Redesigning a three-helix minibinder against the UPF0102 protein IMX26_04415

The target is IMX26_04415, a bacterial protein of the uncharacterised UPF0102 family, and the sequence used here may be only one domain of it. The binder is a 68-residue helical minibinder. Structures and outcomes alike come from computer prediction, not measurement, and real binding may differ.

Target sequence: MSYNIVLGARGEKLACKYLKHKGYKIIETNFRCKLGEIDIIAEHRDTLVFVEVKTRTGDKYGLPQEAITNHKKLKIKRTAQFYMASKHIDMQLFLFRFDCIALVLKKGSNRPEYFRHIKNIYL

Starting binder: DIEKVLEELAIIIRLARKYKLSEQVREAASKLKSQIFNPENATERLLRFIAKQILKKIEKEIKEQKKQ

Predicted starting complex, target first:
């Protein structure tokens, strides 16, 4: 429990650093409601970007095969819809998208072994 | 920086008085105003993003009106 929380926090910190370097502006992190969670909410140009961060250890076989299930995609979508409604963001007026950042960390290392930013994961 | 959001809101209000804007844009502007004065649920960065997008939509609607 404690290890997974620390691992997730390290992954999210690295994801935020990467996004800032790429010109994103972080609006909010770790949004939570009854419907679910969103790890990072950011702005890129004219688009509101909802980012899921997946962090794994380097002790597992191969690269992360980050298939986001239809159930997970629906949950992220519902959570983002709630966020936008609660902030009075009209989905018909504003551009938004869903991204995933997948990374692998080794124990005792500050650098990720694997880092991939996957844009527009919702279909 | 809330001061920049207030400046953008003032511009939005002035344009809304001068031009006939869509109900969607007018409603978005009204909700932005409410959020600025009751900011518990929104950050300055989010409010700034919202204000910028409303202004872009206003500019587009004005441009469409000038084309007839």
């Amino acid at each position: 429990m404690s290890y997974n929380i620390v691992l997730g926090a390290r992954g999210e910190k690295l994801a935020c650093k990467y996004l800032k370097h790429k010109g994103y502006k972080i609006i909010e992190t770790n949004f939570r409601c009854k419907l679910g969670e969103i790890d990072i909410i950011a702005e890129h140009r004219d688009t509101l970007v909802f980012v899921e961060v997946k962090t794994r250890t380097g002790d597992k076989y191969g690269l992360p095969q980050e298939a986001i299930t239809n159930h997970k995609k629906l949950k992220i979508k519902r959570t983002a819809q709630f966020y936008m409604a609660s902030k009075h963001i009209d989905m018909q007026l504003f551009l938004f998208r869903f991204d995933c950042i997948a990374l692998v960390l080794k124990k005792g290392s500050n650098r990720p072994e694997y880092f991939r930013h996957i844009k527009n994961i919702y279909l | 920086d809330i001061e920049k959001v207030l400046e953008e809101l003032a511009i939005i209000i002035r344009l809304a008085r001068k031009y006939k804007l869509s109900e969607q844009v007018r409603e978005a502007a009204s909700k932005l105003k409410s959020q600025i004065f009751n900011p518990e649920n929104a950050t300055e960065r989010l409010l700034r993003f919202i204000a910028k997008q409303i202004l872009k939509k206003i500019e587009k609607e004005i441009k469409e009106q000038k084309k007839q």

The site on the target combines strand residues I26, I27, E28, E43, T47 and L48, helix residues Y83 and K87, and loop residues D46 and H88 to F94. It offers greasy patches beside charged groups: acidic E43, D46 and D90, and basic K87, with K25 nearby. The binder covers it with helices 2 and 3. In the starting design, L46 and I50 sat against I89, F49 reached E43, D46, T47, L48 and F94, and K52 and K56 formed salt bridges with E43 and D46 respectively. Each mutant below is compared with its parent, the best design up to that point.

The first mutant was Q24E/A42Q/Q53G, and its modelled interaction got weaker. In the parent, Q24 on helix 2 only grazed D90, Q92 and L93, A42 in the loop brushed K87, and Q53 on helix 3 lay against D46 and F94. The mutant's interface was not predicted reliably enough to read new contacts. An acidic residue near D90 may have been unfavourable, but the three mutations cannot be separated. The starting design remained the parent.

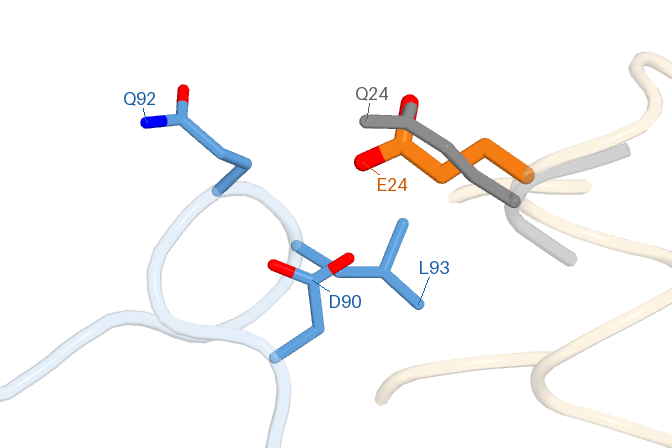
Q24E near target residues D90, Q92 and L93, with the old side chain in gray, the new one in orange and the target in blue. The close-ups each come from a single predicted structure, whose polar contacts are dashed; the text goes by what most predictions agree on, which may be fewer bonds.

N41Y, in the loop before helix 3, was predicted to be tolerated, with essentially no change. N41 had used its backbone to hydrogen-bond K87; Y41 kept no steady contact with the target, while the binder's R45 gained contact with K25. The lost backbone bond was probably not critical. The parent was kept.

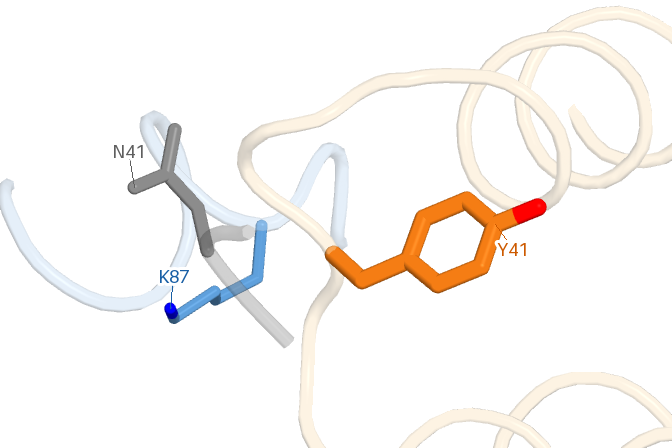
N41Y near target residue K87.

L46W was predicted to be severely damaging. L46, on helix 3, nestled among I27, K87 and I89, and no dependable placement emerged for the tryptophan. The likeliest reason is size: the large ring system may not fit where leucine did. The parent stayed unchanged.

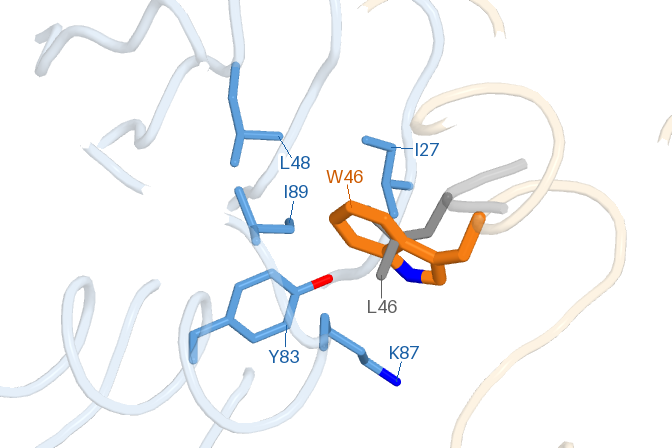
L46W near target residues I27, L48, Y83, K87 and I89.

Next came K31R/L46D/K57F, whose modelled interaction was much weaker. The parent's K31 lay against H88, L46 filled the space by I27, K87 and I89, and K57 rested on L93. None of the replacements could be placed with confidence. Putting a charged aspartate in a largely greasy spot is a plausible cause, though the other two mutations may have contributed. The design was not carried forward.

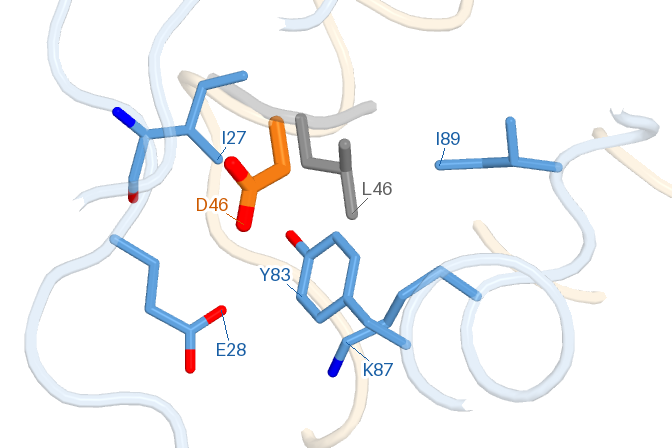
L46D laid onto the parent's pose, near target residues I27, E28, Y83, K87 and I89.

K31L/L46Q/K57I touched the same three positions and was again predicted to be strongly damaging. The contacts at risk were the same, to H88, to the I27, K87 and I89 group, and to L93, and the new ones were again unclear. Glutamine is polar where leucine was greasy, which may have hurt, but the trio does not show which mutation mattered. The parent stood.

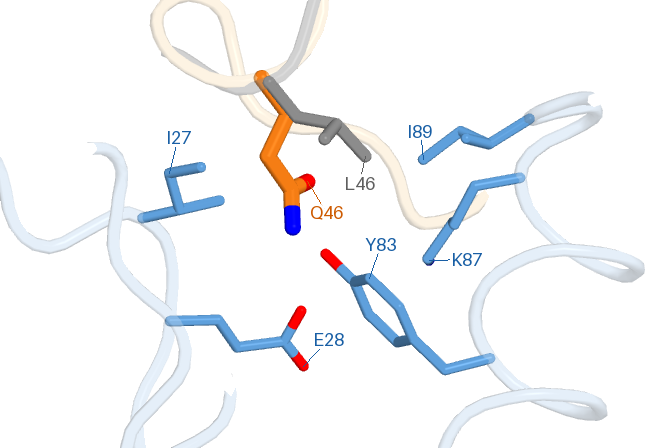
L46Q laid onto the parent's pose, near target residues I27, E28, Y83, K87 and I89.

Q24R was predicted to be highly advantageous. Where Q24 had made only marginal contact with D90, Q92 and L93, R24 formed a salt bridge with D90 and both hydrogen-bonded and lay against Q92. The binder's R45 also gained contact with K25. Pairing a positive side chain with acidic D90 probably accounts for much of the gain. This mutant became the new parent, so R24 was carried forward.

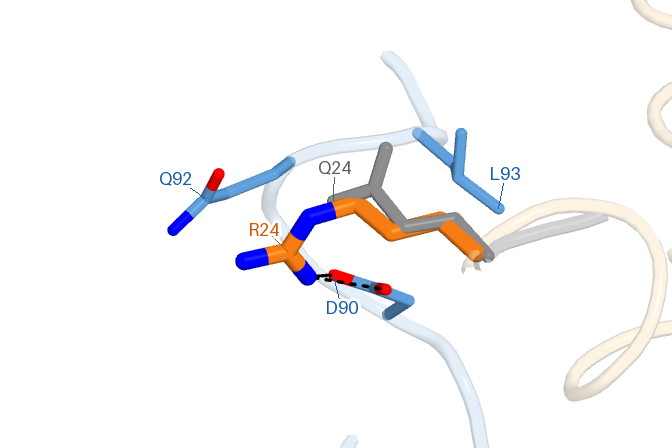
Q24R near target residues D90, Q92 and L93.

With N41K/K52L/K56R, the modelled interaction became much weaker. K41 merely skimmed K87, replacing a backbone hydrogen bond. On helix 3, K52 had bridged E43 despite having K25 close by, and L52 found no steady partner. R56 kept its positive charge but hardly met D46, which K56 had both touched and bridged. Loss of charge pairing with the acidic residues is a reasonable explanation, though the shares of the three mutations are unknown. The R24 design remained the parent.

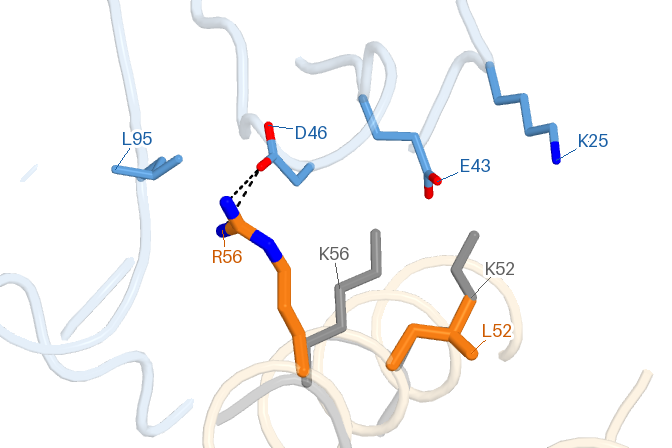
K56R and K52L near target residues K25, E43, D46 and L95.

F49L, at the centre of helix 3's contact face, was predicted to be severely damaging. F49 had touched E43, D46, T47 and L48; L49 kept all but T47. Around it, K52 gained contact and a salt bridge with D46, and Q53 exchanged its packing against D46 for a hydrogen bond to that residue's backbone. These gains did not compensate, perhaps because leucine lacks the broad aromatic ring. The parent was retained.

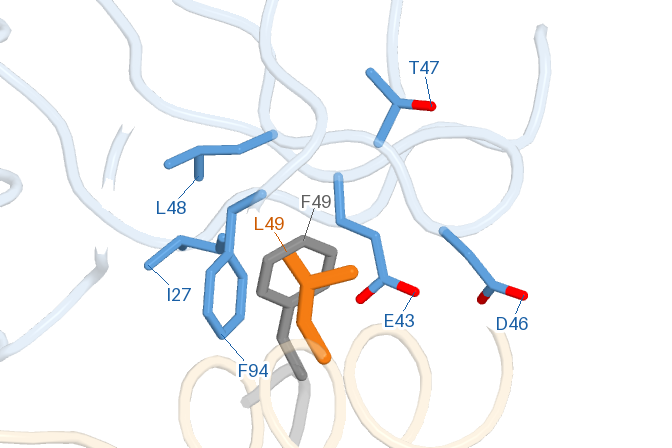
F49L near target residues I27, E43, D46, T47, L48 and F94.

The mutant R24T/Q35T/F49A also fared far worse in the prediction. It gave up the R24 salt bridge with D90, the Q35 contact with H88 and hydrogen bond to the backbone of K87, and the F49 contacts with E43, D46, T47 and L48. No replacement contacts could be assigned reliably. All three new side chains are smaller, so lost contact is a likely cause, but it cannot be pinned on one position. Nothing was carried forward.

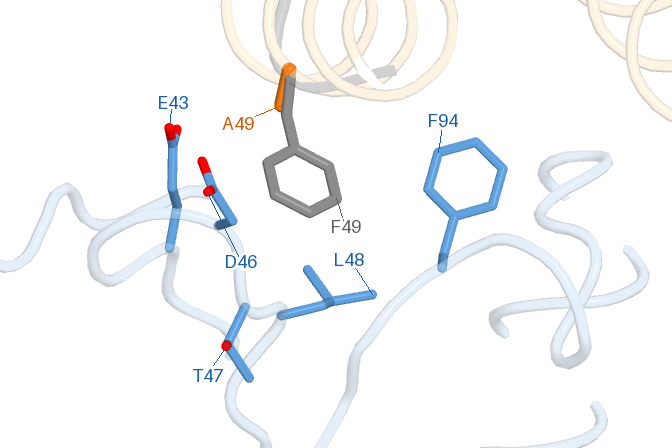
F49A laid onto the parent's pose, near target residues E43, D46, T47, L48 and F94.

Q53I was predicted to be advantageous. I53, on helix 3, met the same D46 and F94 as Q53 had. Meanwhile K52 gained a salt bridge with D46 and a hydrogen bond to the backbone of the target's own R45, and was no longer crowded by K25. A greasy side chain probably suits F94 better than a polar one. The mutant became the parent, now carrying R24 and I53.

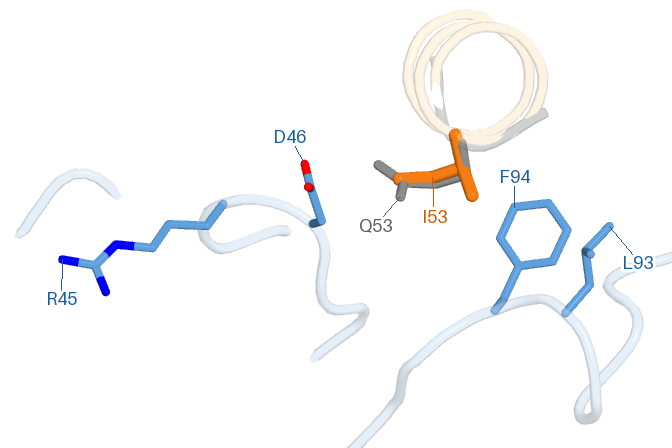
Q53I near target residues R45, D46, L93 and F94.

R45E, at the start of helix 3, left the modelled interaction about the same. The binder's R45 had touched I27 and K25, the latter a like charge; E45 kept I27 but made no recorded contact with K25. K52 also lost its hydrogen bond to the backbone of the target's R45. Relief from like charge may have offset the lost contacts. The parent was unchanged.

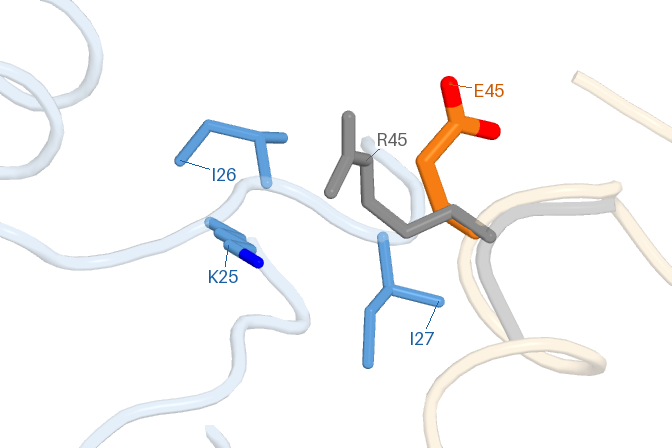
R45E near target residues K25, I26 and I27.

F49Y was likewise tolerated, with no clear change predicted. Y49 kept E43, D46, L48 and F94, gained I27 and a hydrogen bond to the backbone of D46, and lost T47. Elsewhere, the binder's R45 moved away from K25, and K52 lost its bond to the backbone of the target's R45. Tyrosine keeps the aromatic ring, which may be why it was accepted. F49 stayed in the parent.

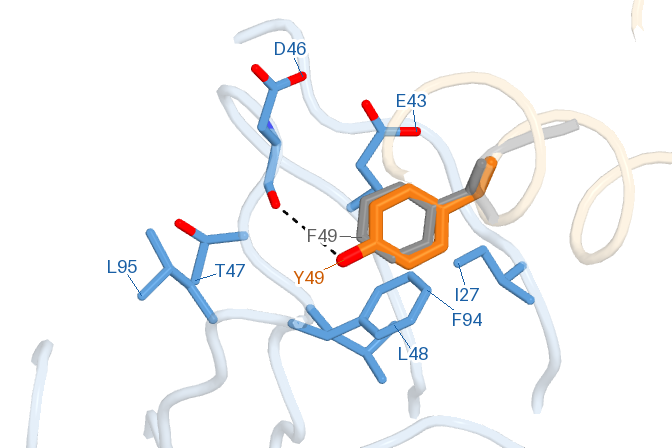
F49Y near target residues I27, E43, D46, T47, L48, F94 and L95.

L46F was predicted to be severely damaging, even though F46 touched the same I27, K87 and I89 as L46. The contacts do not explain the drop. The bulkier ring may fit poorly, but that is only an inference. The parent kept its leucine.

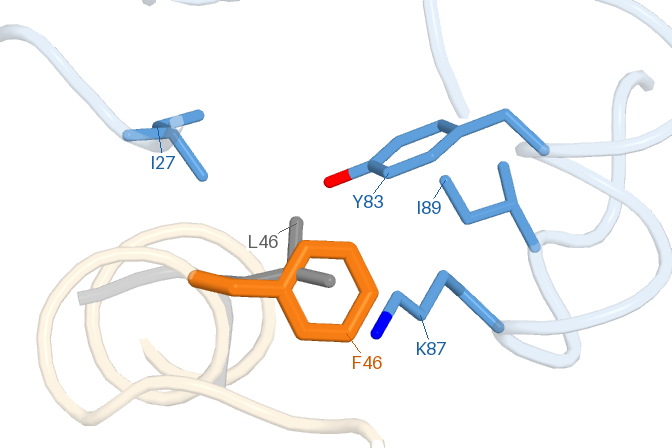
L46F near target residues I27, Y83, K87 and I89.

K31R/Q35L/R45A made the modelled interaction stronger. R31 stayed against H88. L35 gave up a hydrogen bond to the backbone of K87 but lay against both K87 and H88. A45 kept I27 and dropped the like-charged contact with K25. T43 gained a hydrogen bond to the backbone of I27, while K52 lost its bond to the backbone of the target's R45. Less repulsion near K25 may have helped, but the three mutations were not tested apart. All three joined R24 and I53 in the new parent.

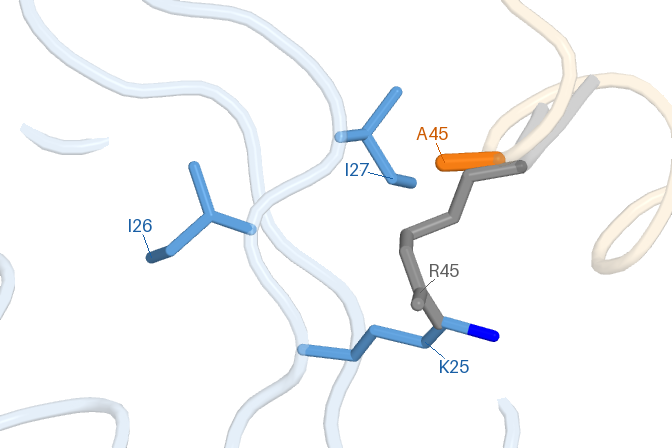
R45A near target residues K25, I26 and I27.

L46A was predicted to be damaging. A46 only skimmed I27 and Y83, in place of leucine's fuller contact with I27, K87 and I89, although A42 gained contact with K87. The small side chain probably left the spot underfilled. The parent stood.

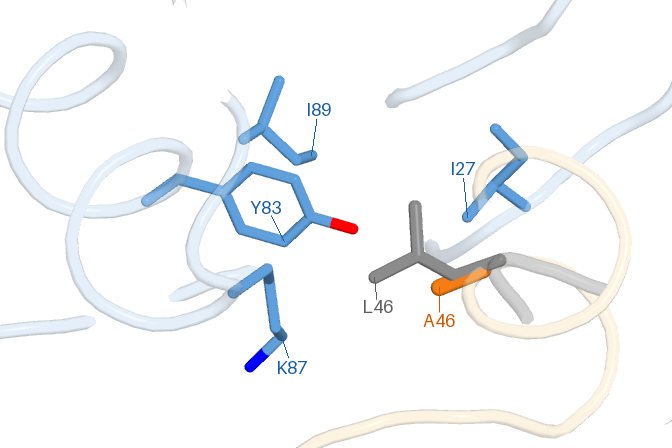
L46A near target residues I27, Y83, K87 and I89.

I53Y also weakened the modelled interaction. Y53 kept D46 and F94, added L93, and hydrogen-bonded to the backbones of L93 and L95, yet K52 lost its salt bridge with D46. That lost charge pairing may have outweighed the new contacts. I53 was retained.

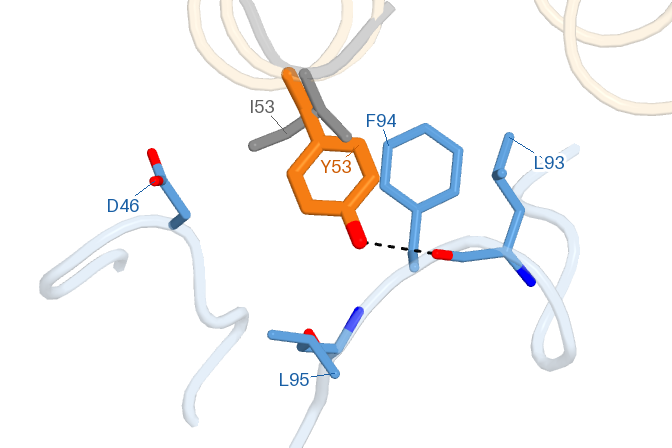
I53Y near target residues D46, L93, F94 and L95.

The best design overall was therefore the K31R/Q35L/R45A mutant, which also carries Q24R and Q53I. Its interaction is predicted to be far stronger than that of the starting design.

Final binder: DIEKVLEELAIIIRLARKYKLSERVREAASRLKSLIFNPENATEALLRFIAKIILKKIEKEIKEQKKQ

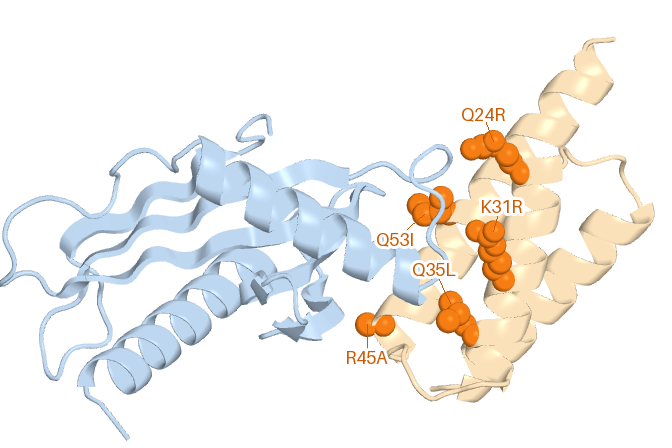
The whole final complex, with the target in pale blue, the binder in pale orange and the side chains that differ from the start as orange spheres.

For this target, the predictions favor a binder with a greasy centre and positive charges placed to meet its acidic residues. Position 46 wants leucine, set among I27, K87 and I89: tryptophan, phenylalanine and alanine each lost ground alone, and aspartate and glutamine did so within combinations. Position 49 wants an aromatic ring; tyrosine matched phenylalanine, while leucine fell well short. At position 53, isoleucine beside D46 and F94 was favored over both glutamine and tyrosine.

Position 24 wants arginine to pair with D90. Lysines at 52 and 56 suit E43 and D46, though the evidence against replacing them comes from one combined mutant. Near K25, position 45 does not need a positive charge: glutamate was tolerated, and alanine belonged to a favorable trio. Leucine at 35 and arginine at 31, beside H88, came with that same trio, so their separate value is unresolved. The main things to avoid are altering L46, losing the ring at 49 and giving up the positive charges that face the acidic residues. Extra contacts alone are a poor guide, since I53Y gained several and was still predicted to be weaker.